# A nanobody against a bacterial sigma factor

The surface this nanobody (VHH) covers is a largely hydrophobic patch formed by several helices and edged by an acidic loop. It belongs to a Sigma-70 family RNA polymerase sigma factor from Actinoplanes italicus, possibly a single domain of that protein.

Target sequence: MPDVRVDSVDGPVTQRAAMLSALSALTSRQRAVIVLRFFCDLSVEQAAVELNCTAGTVKSQTSKALQAMRTAMTGEEAEVHRG

Starting nanobody: QVQLQESGGGLVAAGGSLRLSCAASGNIYIITITGWYRQAPGKERELVASITRSGRTDYADSVKGRFTISRDNAKNTVYLAMASLKPEDTAVYYCAANDLFNGPPGLLRPRDVNYWGQGTQVTVSS

In silico complex, binder last:
Amino acid sequence: MPDVRVDSVDGPVTQRAAMLSALSALTSRQRAVIVLRFFCDLSVEQAAVELNCTAGTVKSQTSKALQAMRTAMTGEEAEVHRG
Amino acid sequence: QVQLQESGGGLVAAGGSLRLSCAASGNIYIITITGWYRQAPGKERELVASITRSGRTDYADSVKGRFTISRDNAKNTVYLAMASLKPEDTAVYYCAANDLFNGPPGLLRPRDVNYWGQGTQVTVSS
Repeated sequence: MPDVRVDSVDGPVTQRAAMLSALSALTSRQRAVIVLRFFCDLSVEQAAVELNCTAGTVKSQTSKALQAMRTAMTGEEAEVHRG
Repeated sequence: QVQLQESGGGLVAAGGSLRLSCAASGNIYIITITGWYRQAPGKERELVASITRSGRTDYADSVKGRFTISRDNAKNTVYLAMASLKPEDTAVYYCAANDLFNGPPGLLRPRDVNYWGQGTQVTVSS
């Protein structure tokens, strides 16, 4: 277990859960492009190499992934305290 | 919602050093890039330095070699270490950040910044 389960610090846990939930709404390819491009700071070309696809595919999958995450995070706001 | 709080500003003699801190709170997991802007009297706000989530840095030509931006992930804090300070560095320094939903990756225009701190004054006397 990570050290994140301190009873008096529920804000960061709730916000982390919302991010993880939004990532779960993505297809495997969409999630991969978000992780590589925004969290690993790879360029479009570097991500294309890692995913064995074209730069155009990386760009289109990124756009689709961001749309899906935005939608999921809007719905996740309604569920913020269910956990 | 993200909140940014600057600290570390003040008065320092030319040639001196100062370290600014920017502590982030709130929904920090969506932040992808954090940077420092400065605004001198009568001038437009300008980007000084930026750092991405993975640690890649960029600097304005005017500060390259004198300023260092860094990140402490455990404290959710970004630092700007300023050395060899000149009177021309006198300005209000603002912490700024973008998230993954707004603005292009790696580029922070003042009009597109999602989150601003309140600013901290740095005054360099000759």

Numbering runs sequentially along each chain, without an antibody scheme. All structures and binding changes here come from computation, not experiment.

Initially, the binder's CDR1 loop lies near target Gln15 and Met19, CDR2 meets Phe39 and Asp41, and CDR3 spans Phe38 and the helix running from Leu66 to Met73. Replacements are always in the binder, and each variant builds on, and is compared with, the best design so far.

## CDR1 and the target's Gln15 helix

Binder Asn27 rests on target Gln15, Tyr29 covers target Pro12, Gln15, Arg16 and Met19, and Pro110 has no lasting contact. What follows from isoleucine in place of Asn27, tryptophan in place of Tyr29 and glutamate in place of Pro110?

Prediction: The variant outperforms in silico and becomes the best design so far. Trp29 reaches target Gln15, Ala18, Met19, Ala22, Phe39, Met69 and Met73, while the backbone at binder Gly26, Ile28 and Trp29 hydrogen-bonds to Gln15. Ile27 only grazes the target, and Glu110 stays clear. The large indole plausibly fills a hydrophobic hollow, though the replacements share the credit.

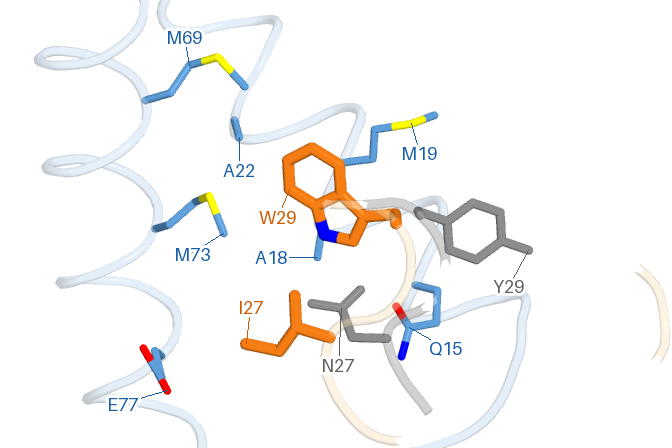
Tryptophan in place of Tyr29 and isoleucine in place of Asn27 near target Gln15, Met19 and Met73, with old side chains gray, new ones orange and target residues blue. Throughout, dashed lines are the polar contacts of just the one model drawn; a bond that most other predictions lack is treated as absent in the text.

## CDR3, CDR2 and the surfaces around Phe38

Binder Phe101 lies against target Leu66, Met69, Arg70 and Met73. How does leucine in place of Phe101 fare?

Prediction: It is predicted to weaken binding. Leu101 makes a backbone hydrogen bond to Arg70 but packs only against Met73. In this loop setting, the smaller side chain seems to cover less of the helix.

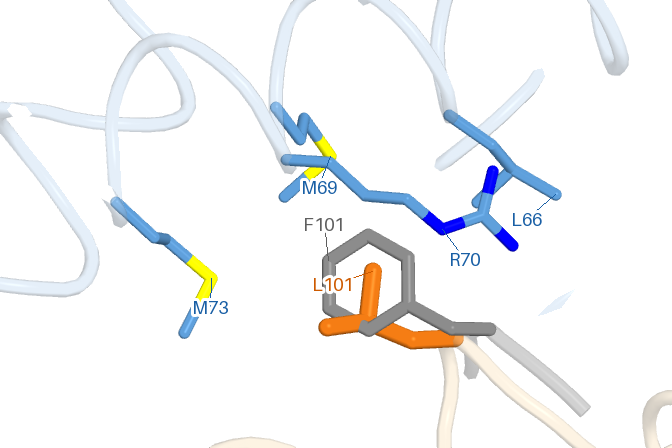
Leucine in place of Phe101, beside target Leu66, Met69, Arg70 and Met73.

Binder Thr32 touches target Phe38, and Pro105 touches Arg37 and Phe38. What about methionine in place of Thr32, leucine in place of Phe101 and threonine in place of Pro105?

Prediction: The combination underperforms badly in silico. No reliable binding arrangement emerges, so contacts cannot explain why.

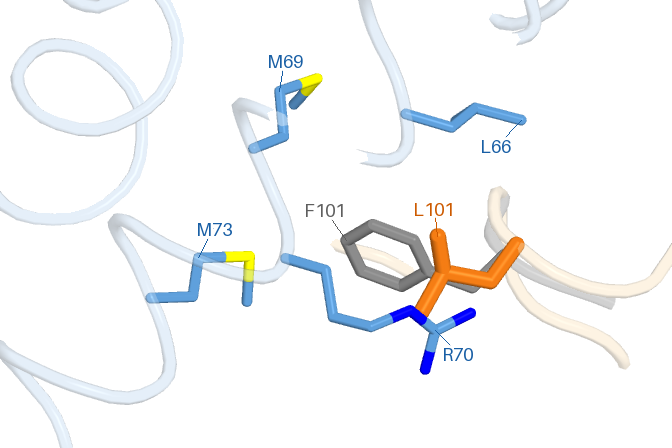
Leucine in place of Phe101, overlaid on the earlier pose near target Leu66 and Arg70.

Binder Ile27 grazes target Gln15, Met73 and Glu77, and Arg56 grazes Asp41. What comes of leucine in place of Ile27, histidine in place of Arg56 and tyrosine in place of Phe101?

Prediction: These are predicted to diminish binding sharply, leaving the nanobody's position uncertain. Tyrosine's hydroxyl might suit the hydrophobic helix face poorly, but its effect is not isolated.

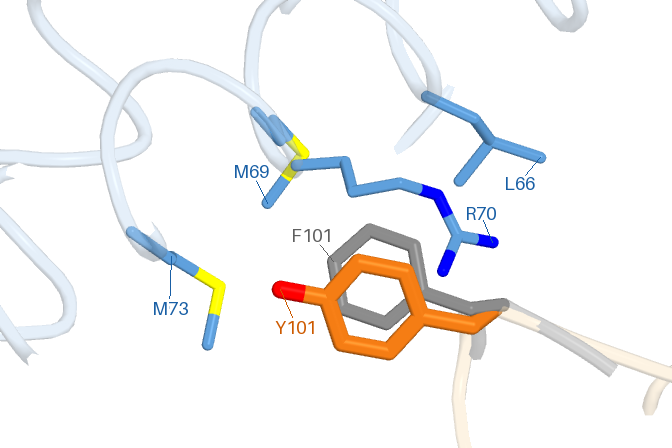
Tyrosine in place of Phe101, overlaid on the earlier pose near target Met69 and Met73.

What does threonine in place of Pro105 do alone, given the proline's contact with target Arg37 and Phe38?

Prediction: Modelled binding is essentially unchanged, and the replacement is not kept. Thr105 makes no lasting contact, suggesting that the proline's packing adds little here.

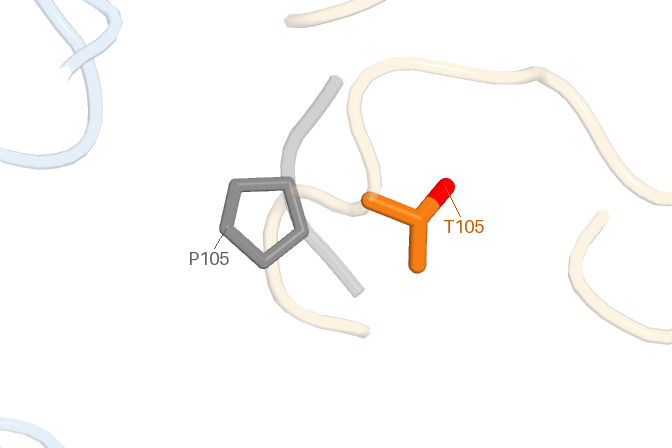
Threonine in place of Pro105, with the old binder overlaid on the new pose and no target residue close enough to draw.

Binder Ser54 hydrogen-bonds to target Asp41, with Arg56 at its edge. How does the design respond to asparagine in place of Ser54, glutamate in place of Arg56 and serine in place of Pro105?

Prediction: The variant is predicted to weaken binding. Asn54 keeps the hydrogen bond, but Glu56 and Ser105 lose touch with the target. Binder Thr52 also leaves Asp41, and Thr32 leaves Phe38. Repulsion between glutamate and Asp41 may contribute.

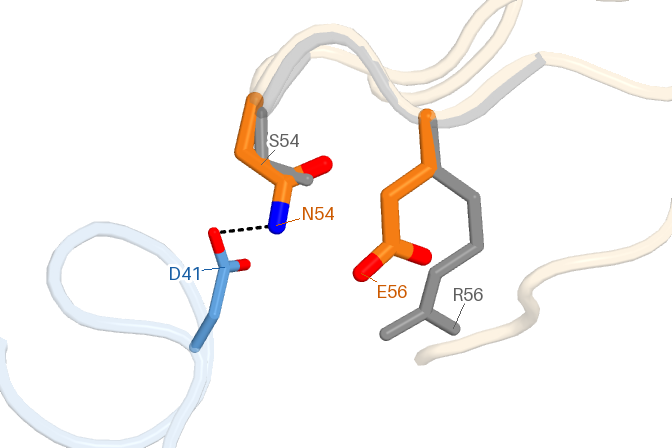
Asparagine in place of Ser54 and glutamate in place of Arg56 near target Asp41, with the old binder overlaid on the new pose.

Binder Ile28 bonds through its backbone to target Gln15, and Leu100 nestles against Phe38, Phe39 and Met69. What results from valine in place of Ile28, tyrosine in place of Leu100 and arginine in place of Pro105?

Prediction: It underperforms by a wide margin in silico, without a trustworthy placement. Tyrosine could crowd the leucine's site, or arginine could repel target Arg37; neither is tested separately.

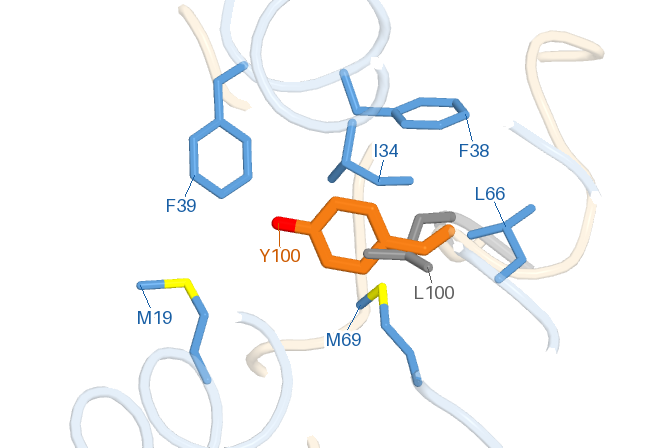
Tyrosine in place of Leu100, among target Ile34, Phe38, Phe39 and Met69.

## CDR1 and the base of CDR3

Binder Trp29 spans the target's hollow from Ala18 to Met73. What happens with tyrosine in place of Trp29, restoring the original residue?

Prediction: The reversal is predicted to diminish binding. Tyr29 packs only on target Arg16 and Met19, hydrogen-bonding to the backbone of Gln15 and Arg16, while binder Gly26 and Ile28 lose their bonds to Gln15. This isolates tryptophan's value: it apparently both fills the hollow and positions the loop.

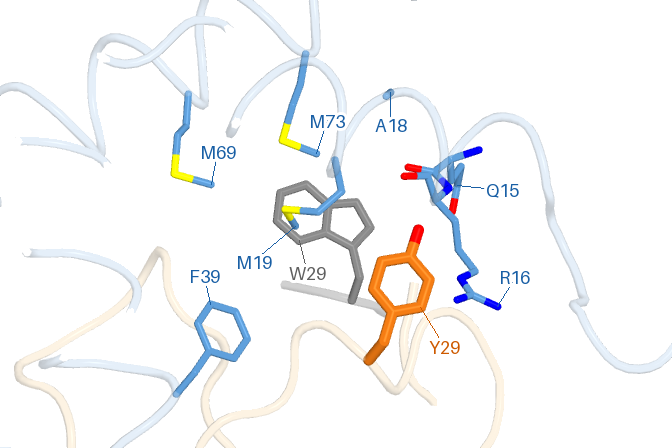
Tyrosine in place of Trp29, near target Gln15, Arg16 and Met19.

Binder Asn98 has no persistent contact with the target. What is the effect of arginine in place of Asn98?

Prediction: It is predicted to boost binding, and Arg98 joins the best design so far. The arginine makes no steady contact either. Elsewhere, binder Ser54 gains target Cys40, Pro104 gains Arg37, Pro105 trades Arg37 for Asp41, and Trp29 stops packing on Gln15. An indirect effect on loop shape is possible, but the contacts give no clear explanation.

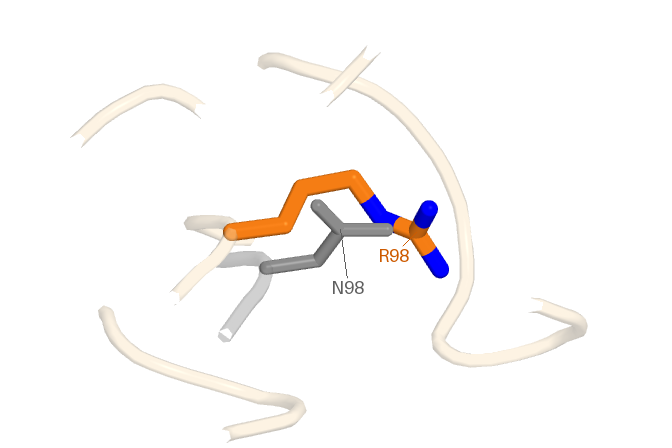
Arginine in place of Asn98, with no target residue close enough to draw.

## CDR3 and the target's Arg70 helix

With Arg98 present, binder Phe101 still covers target Leu66, Met69, Arg70 and Met73. How does leucine in place of Phe101 fare now?

Prediction: This time it is predicted to weaken binding greatly. Leu101 holds only Arg70, by packing and a backbone hydrogen bond, and binder Leu100 loses target Leu66. Reduced coverage is again the likely cause.

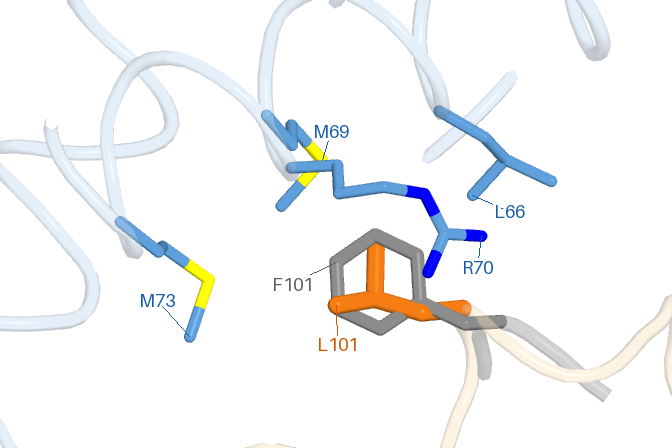
Leucine in place of Phe101, facing target Leu66, Met69, Arg70 and Met73.

Binder Ile33 makes no regular contact, while Pro105 now touches target Phe38 and Asp41. What about threonine in place of Ile33, leucine in place of Phe101 and threonine in place of Pro105?

Prediction: The variant underperforms severely in silico. Its docking is too uncertain for contacts to reveal a cause.

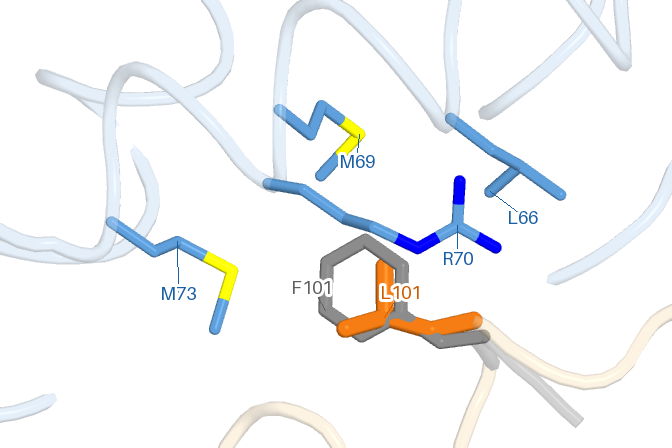
Leucine in place of Phe101, near target Met69, Arg70 and Met73.

Binder Thr32 still rests on target Phe38. With Arg98 present, what comes of methionine in place of Thr32, leucine in place of Phe101 and threonine in place of Pro105?

Prediction: Once more the trio is predicted to diminish binding steeply, and no dependable complex forms. Arg98 does not rescue it.

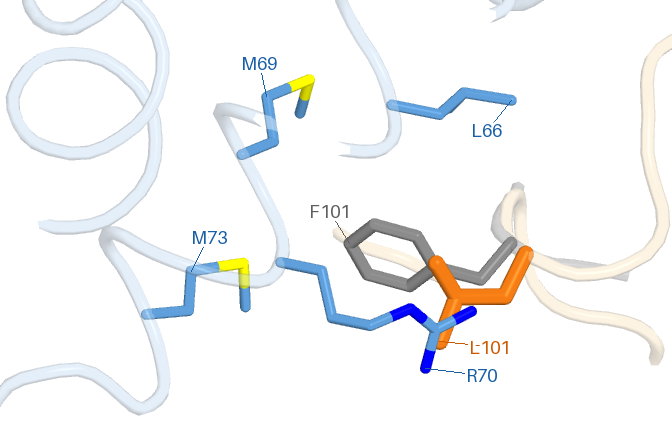
Leucine in place of Phe101, overlaid on the earlier pose beside target Leu66 and Met73.

Binder Asn114 has no stable target contact. What does serine in place of Asn114 do alongside methionine in place of Thr32 and leucine in place of Phe101?

Prediction: The set is predicted to weaken binding substantially. Met32 reaches target Phe38 and Phe39, Ser114 stays clear, and Leu101 holds only Arg70. The leucine could suffice to explain this, since it causes a large drop alone.

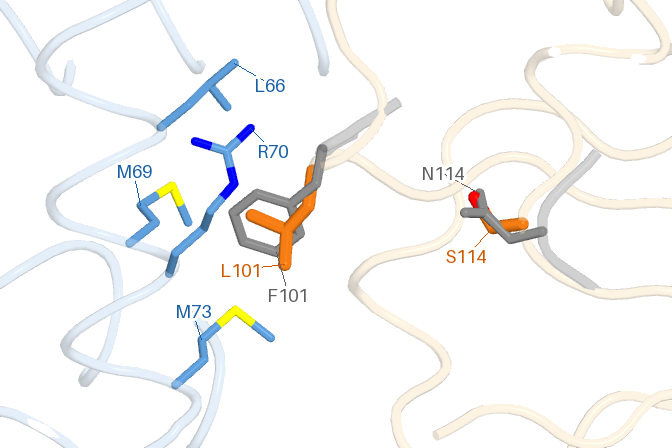
Leucine in place of Phe101 and serine in place of Asn114, shown with target Leu66, Met69, Arg70 and Met73.

## The Met19 hollow and the Arg37–Asp41 edge

Binder Trp29 fills the hollow, Arg53 leans on target Phe39, and Pro104 meets Arg37 and Phe38. What follows from histidine in place of Trp29, valine in place of Arg53 and tryptophan in place of Pro104?

Prediction: The design underperforms heavily in silico and cannot be placed with confidence. Histidine may be too small and polar for the hollow, though the other replacements could matter too.

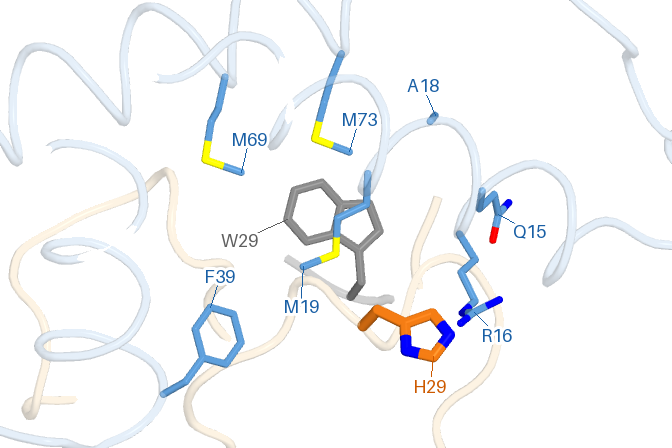
Histidine in place of Trp29, near target Ala18, Met19, Phe39 and Met73.

Binder Ile28 both packs on and bonds to target Gln15. What about glutamine in place of Ile28, phenylalanine in place of Trp29 and histidine in place of Pro104?

Prediction: Together they are predicted to diminish binding greatly. Gln28 hydrogen-bonds to Gln15, but Phe29 retains only target Ala18, Met19 and Met73. His104 loses contact, and binder Arg56 loses a salt bridge to Asp41. Incomplete filling of the hollow probably contributes.

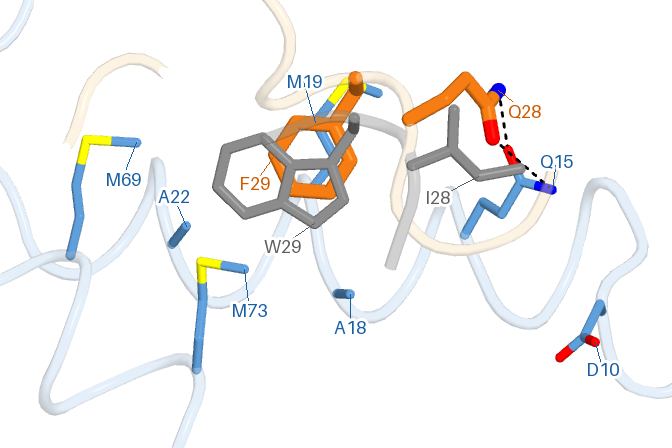
Phenylalanine in place of Trp29 and glutamine in place of Ile28, near target Gln15, Met19 and Met73.

Binder Phe101 covers the target's Arg70 helix, while Pro104 and Pro105 flank Phe38. What results from leucine in place of Phe101, alanine in place of Pro104 and threonine in place of Pro105?

Prediction: This variant is predicted to strengthen binding and becomes the best design so far. Leu101 packs on target Met69, Arg70 and Met73, with a backbone hydrogen bond to Arg70. Ala104 skims Phe38, and Thr105 packs on it while hydrogen-bonding to Arg37. Removing both rigid prolines may let the loop seat the leucine better, although alanine is never tested alone.

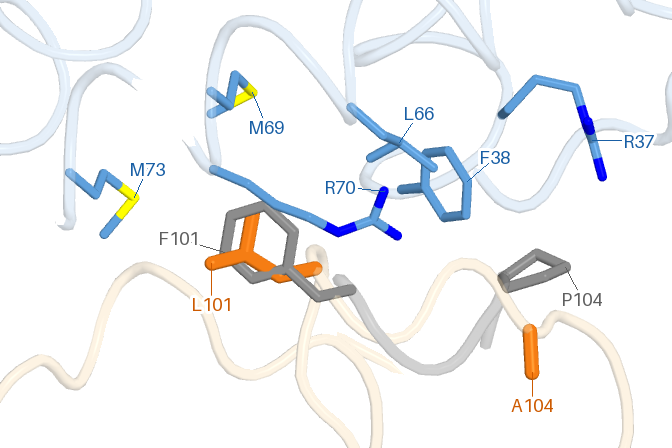
Leucine in place of Phe101 and alanine in place of Pro104, with target Arg37, Phe38, Met69 and Arg70.

## CDR2 and its neighboring loops

Binder Ser54 meets target Cys40 and Asp41, Arg56 brushes Asp41, and Leu101 lies along the Arg70 helix. How do threonine in place of Ser54, tyrosine in place of Arg56 and valine in place of Leu101 fare?

Prediction: They are predicted to weaken binding drastically, and the binding geometry is unresolved. Valine may be too short to reach the target's methionines, but the cause is uncertain.

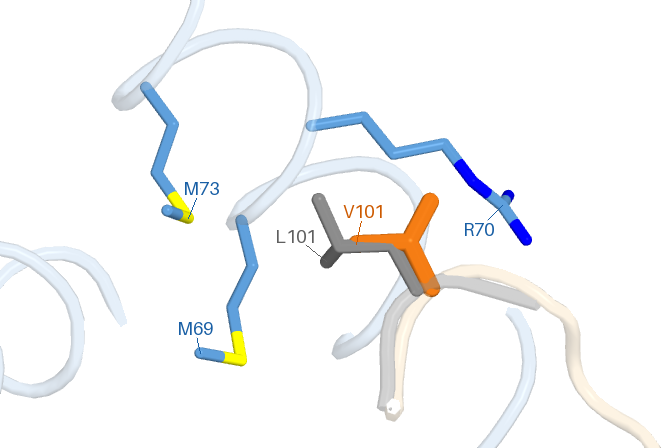
Valine in place of Leu101, overlaid on the earlier pose near target Met69, Arg70 and Met73.

Binder Ile27 skims target Gln15 and Met73, Ile28 holds Gln15, and Arg53 rests on Phe39. What about leucine in place of Ile27, threonine in place of Ile28 and leucine in place of Arg53?

Prediction: The variant underperforms in silico. Leu27 packs on Met73 and Leu53 on Phe39, but Thr28 keeps only the backbone bond to Gln15, and binder Leu100 loses Phe39. The lost packing may outweigh the gain.

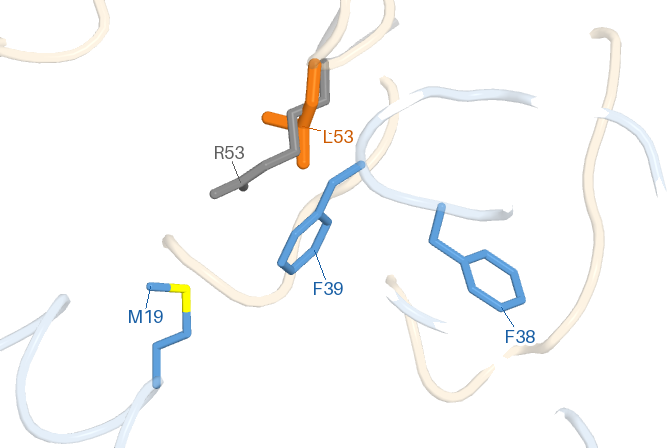
Leucine in place of Arg53, near target Met19, Phe38 and Phe39.

Binder Ile30 touches target Met73, and Thr52 hydrogen-bonds to Asp41. What comes of proline in place of Ile30, asparagine in place of Thr52 and alanine in place of Leu101?

Prediction: The combination is predicted to diminish binding severely. The nanobody shifts: Pro30 meets target Met19 and Phe39, Asn52 only brushes Phe39 and Asp41, and Ala101 scarcely reaches Arg70. CDR1's backbone bonds to Gln15 vanish, and new contacts with Phe39 apparently cannot compensate.

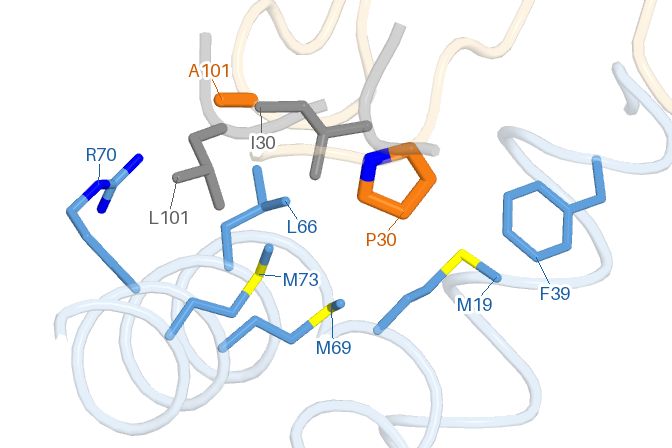
Alanine in place of Leu101 and proline in place of Ile30, with target Met19, Phe39, Arg70 and Met73.

## What this target wants

The overall best design carries Ile27, Trp29, Arg98, Leu101, Ala104, Thr105 and Glu110. It far outperforms the starting nanobody in silico, with moderate confidence in its modelled interface.

Final nanobody: QVQLQESGGGLVAAGGSLRLSCAASGIIWIITITGWYRQAPGKERELVASITRSGRTDYADSVKGRFTISRDNAKNTVYLAMASLKPEDTAVYYCAARDLLNGATGLLRERDVNYWGQGTQVTVSS

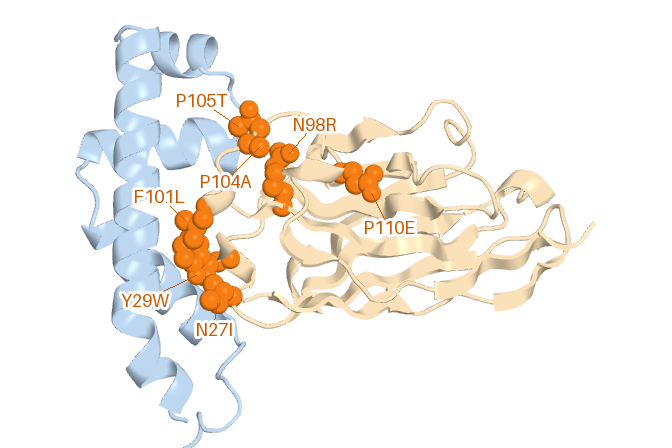
The final complex, with the target pale blue, the binder pale orange and side chains that differ from the start as orange spheres.

The predictions favor tryptophan at binder position 29, filling the hollow lined by target Ala18, Met19, Ala22, Phe39, Met69 and Met73, with the surrounding CDR1 backbone bonded to Gln15. They favor keeping binder Leu100 against target Ile34, Phe38, Phe39, Leu66 and Met69, and a sizeable hydrophobic residue at 101: phenylalanine when both prolines remain, or leucine together with Ala104 and Thr105. At the polar edge, the favored design hydrogen-bonds to target Asp41 through the small hydroxyl side chains of Thr52 and Ser54, and to Arg37 through Thr105. Arg98 helps without a steady contact of its own.

The predictions argue against smaller rings at binder position 29 and against introducing Leu101 alone. Less certainly, because they appear only in combinations, they disfavor valine, alanine or tyrosine at 101, tyrosine at 100, and an acidic side chain facing target Asp41.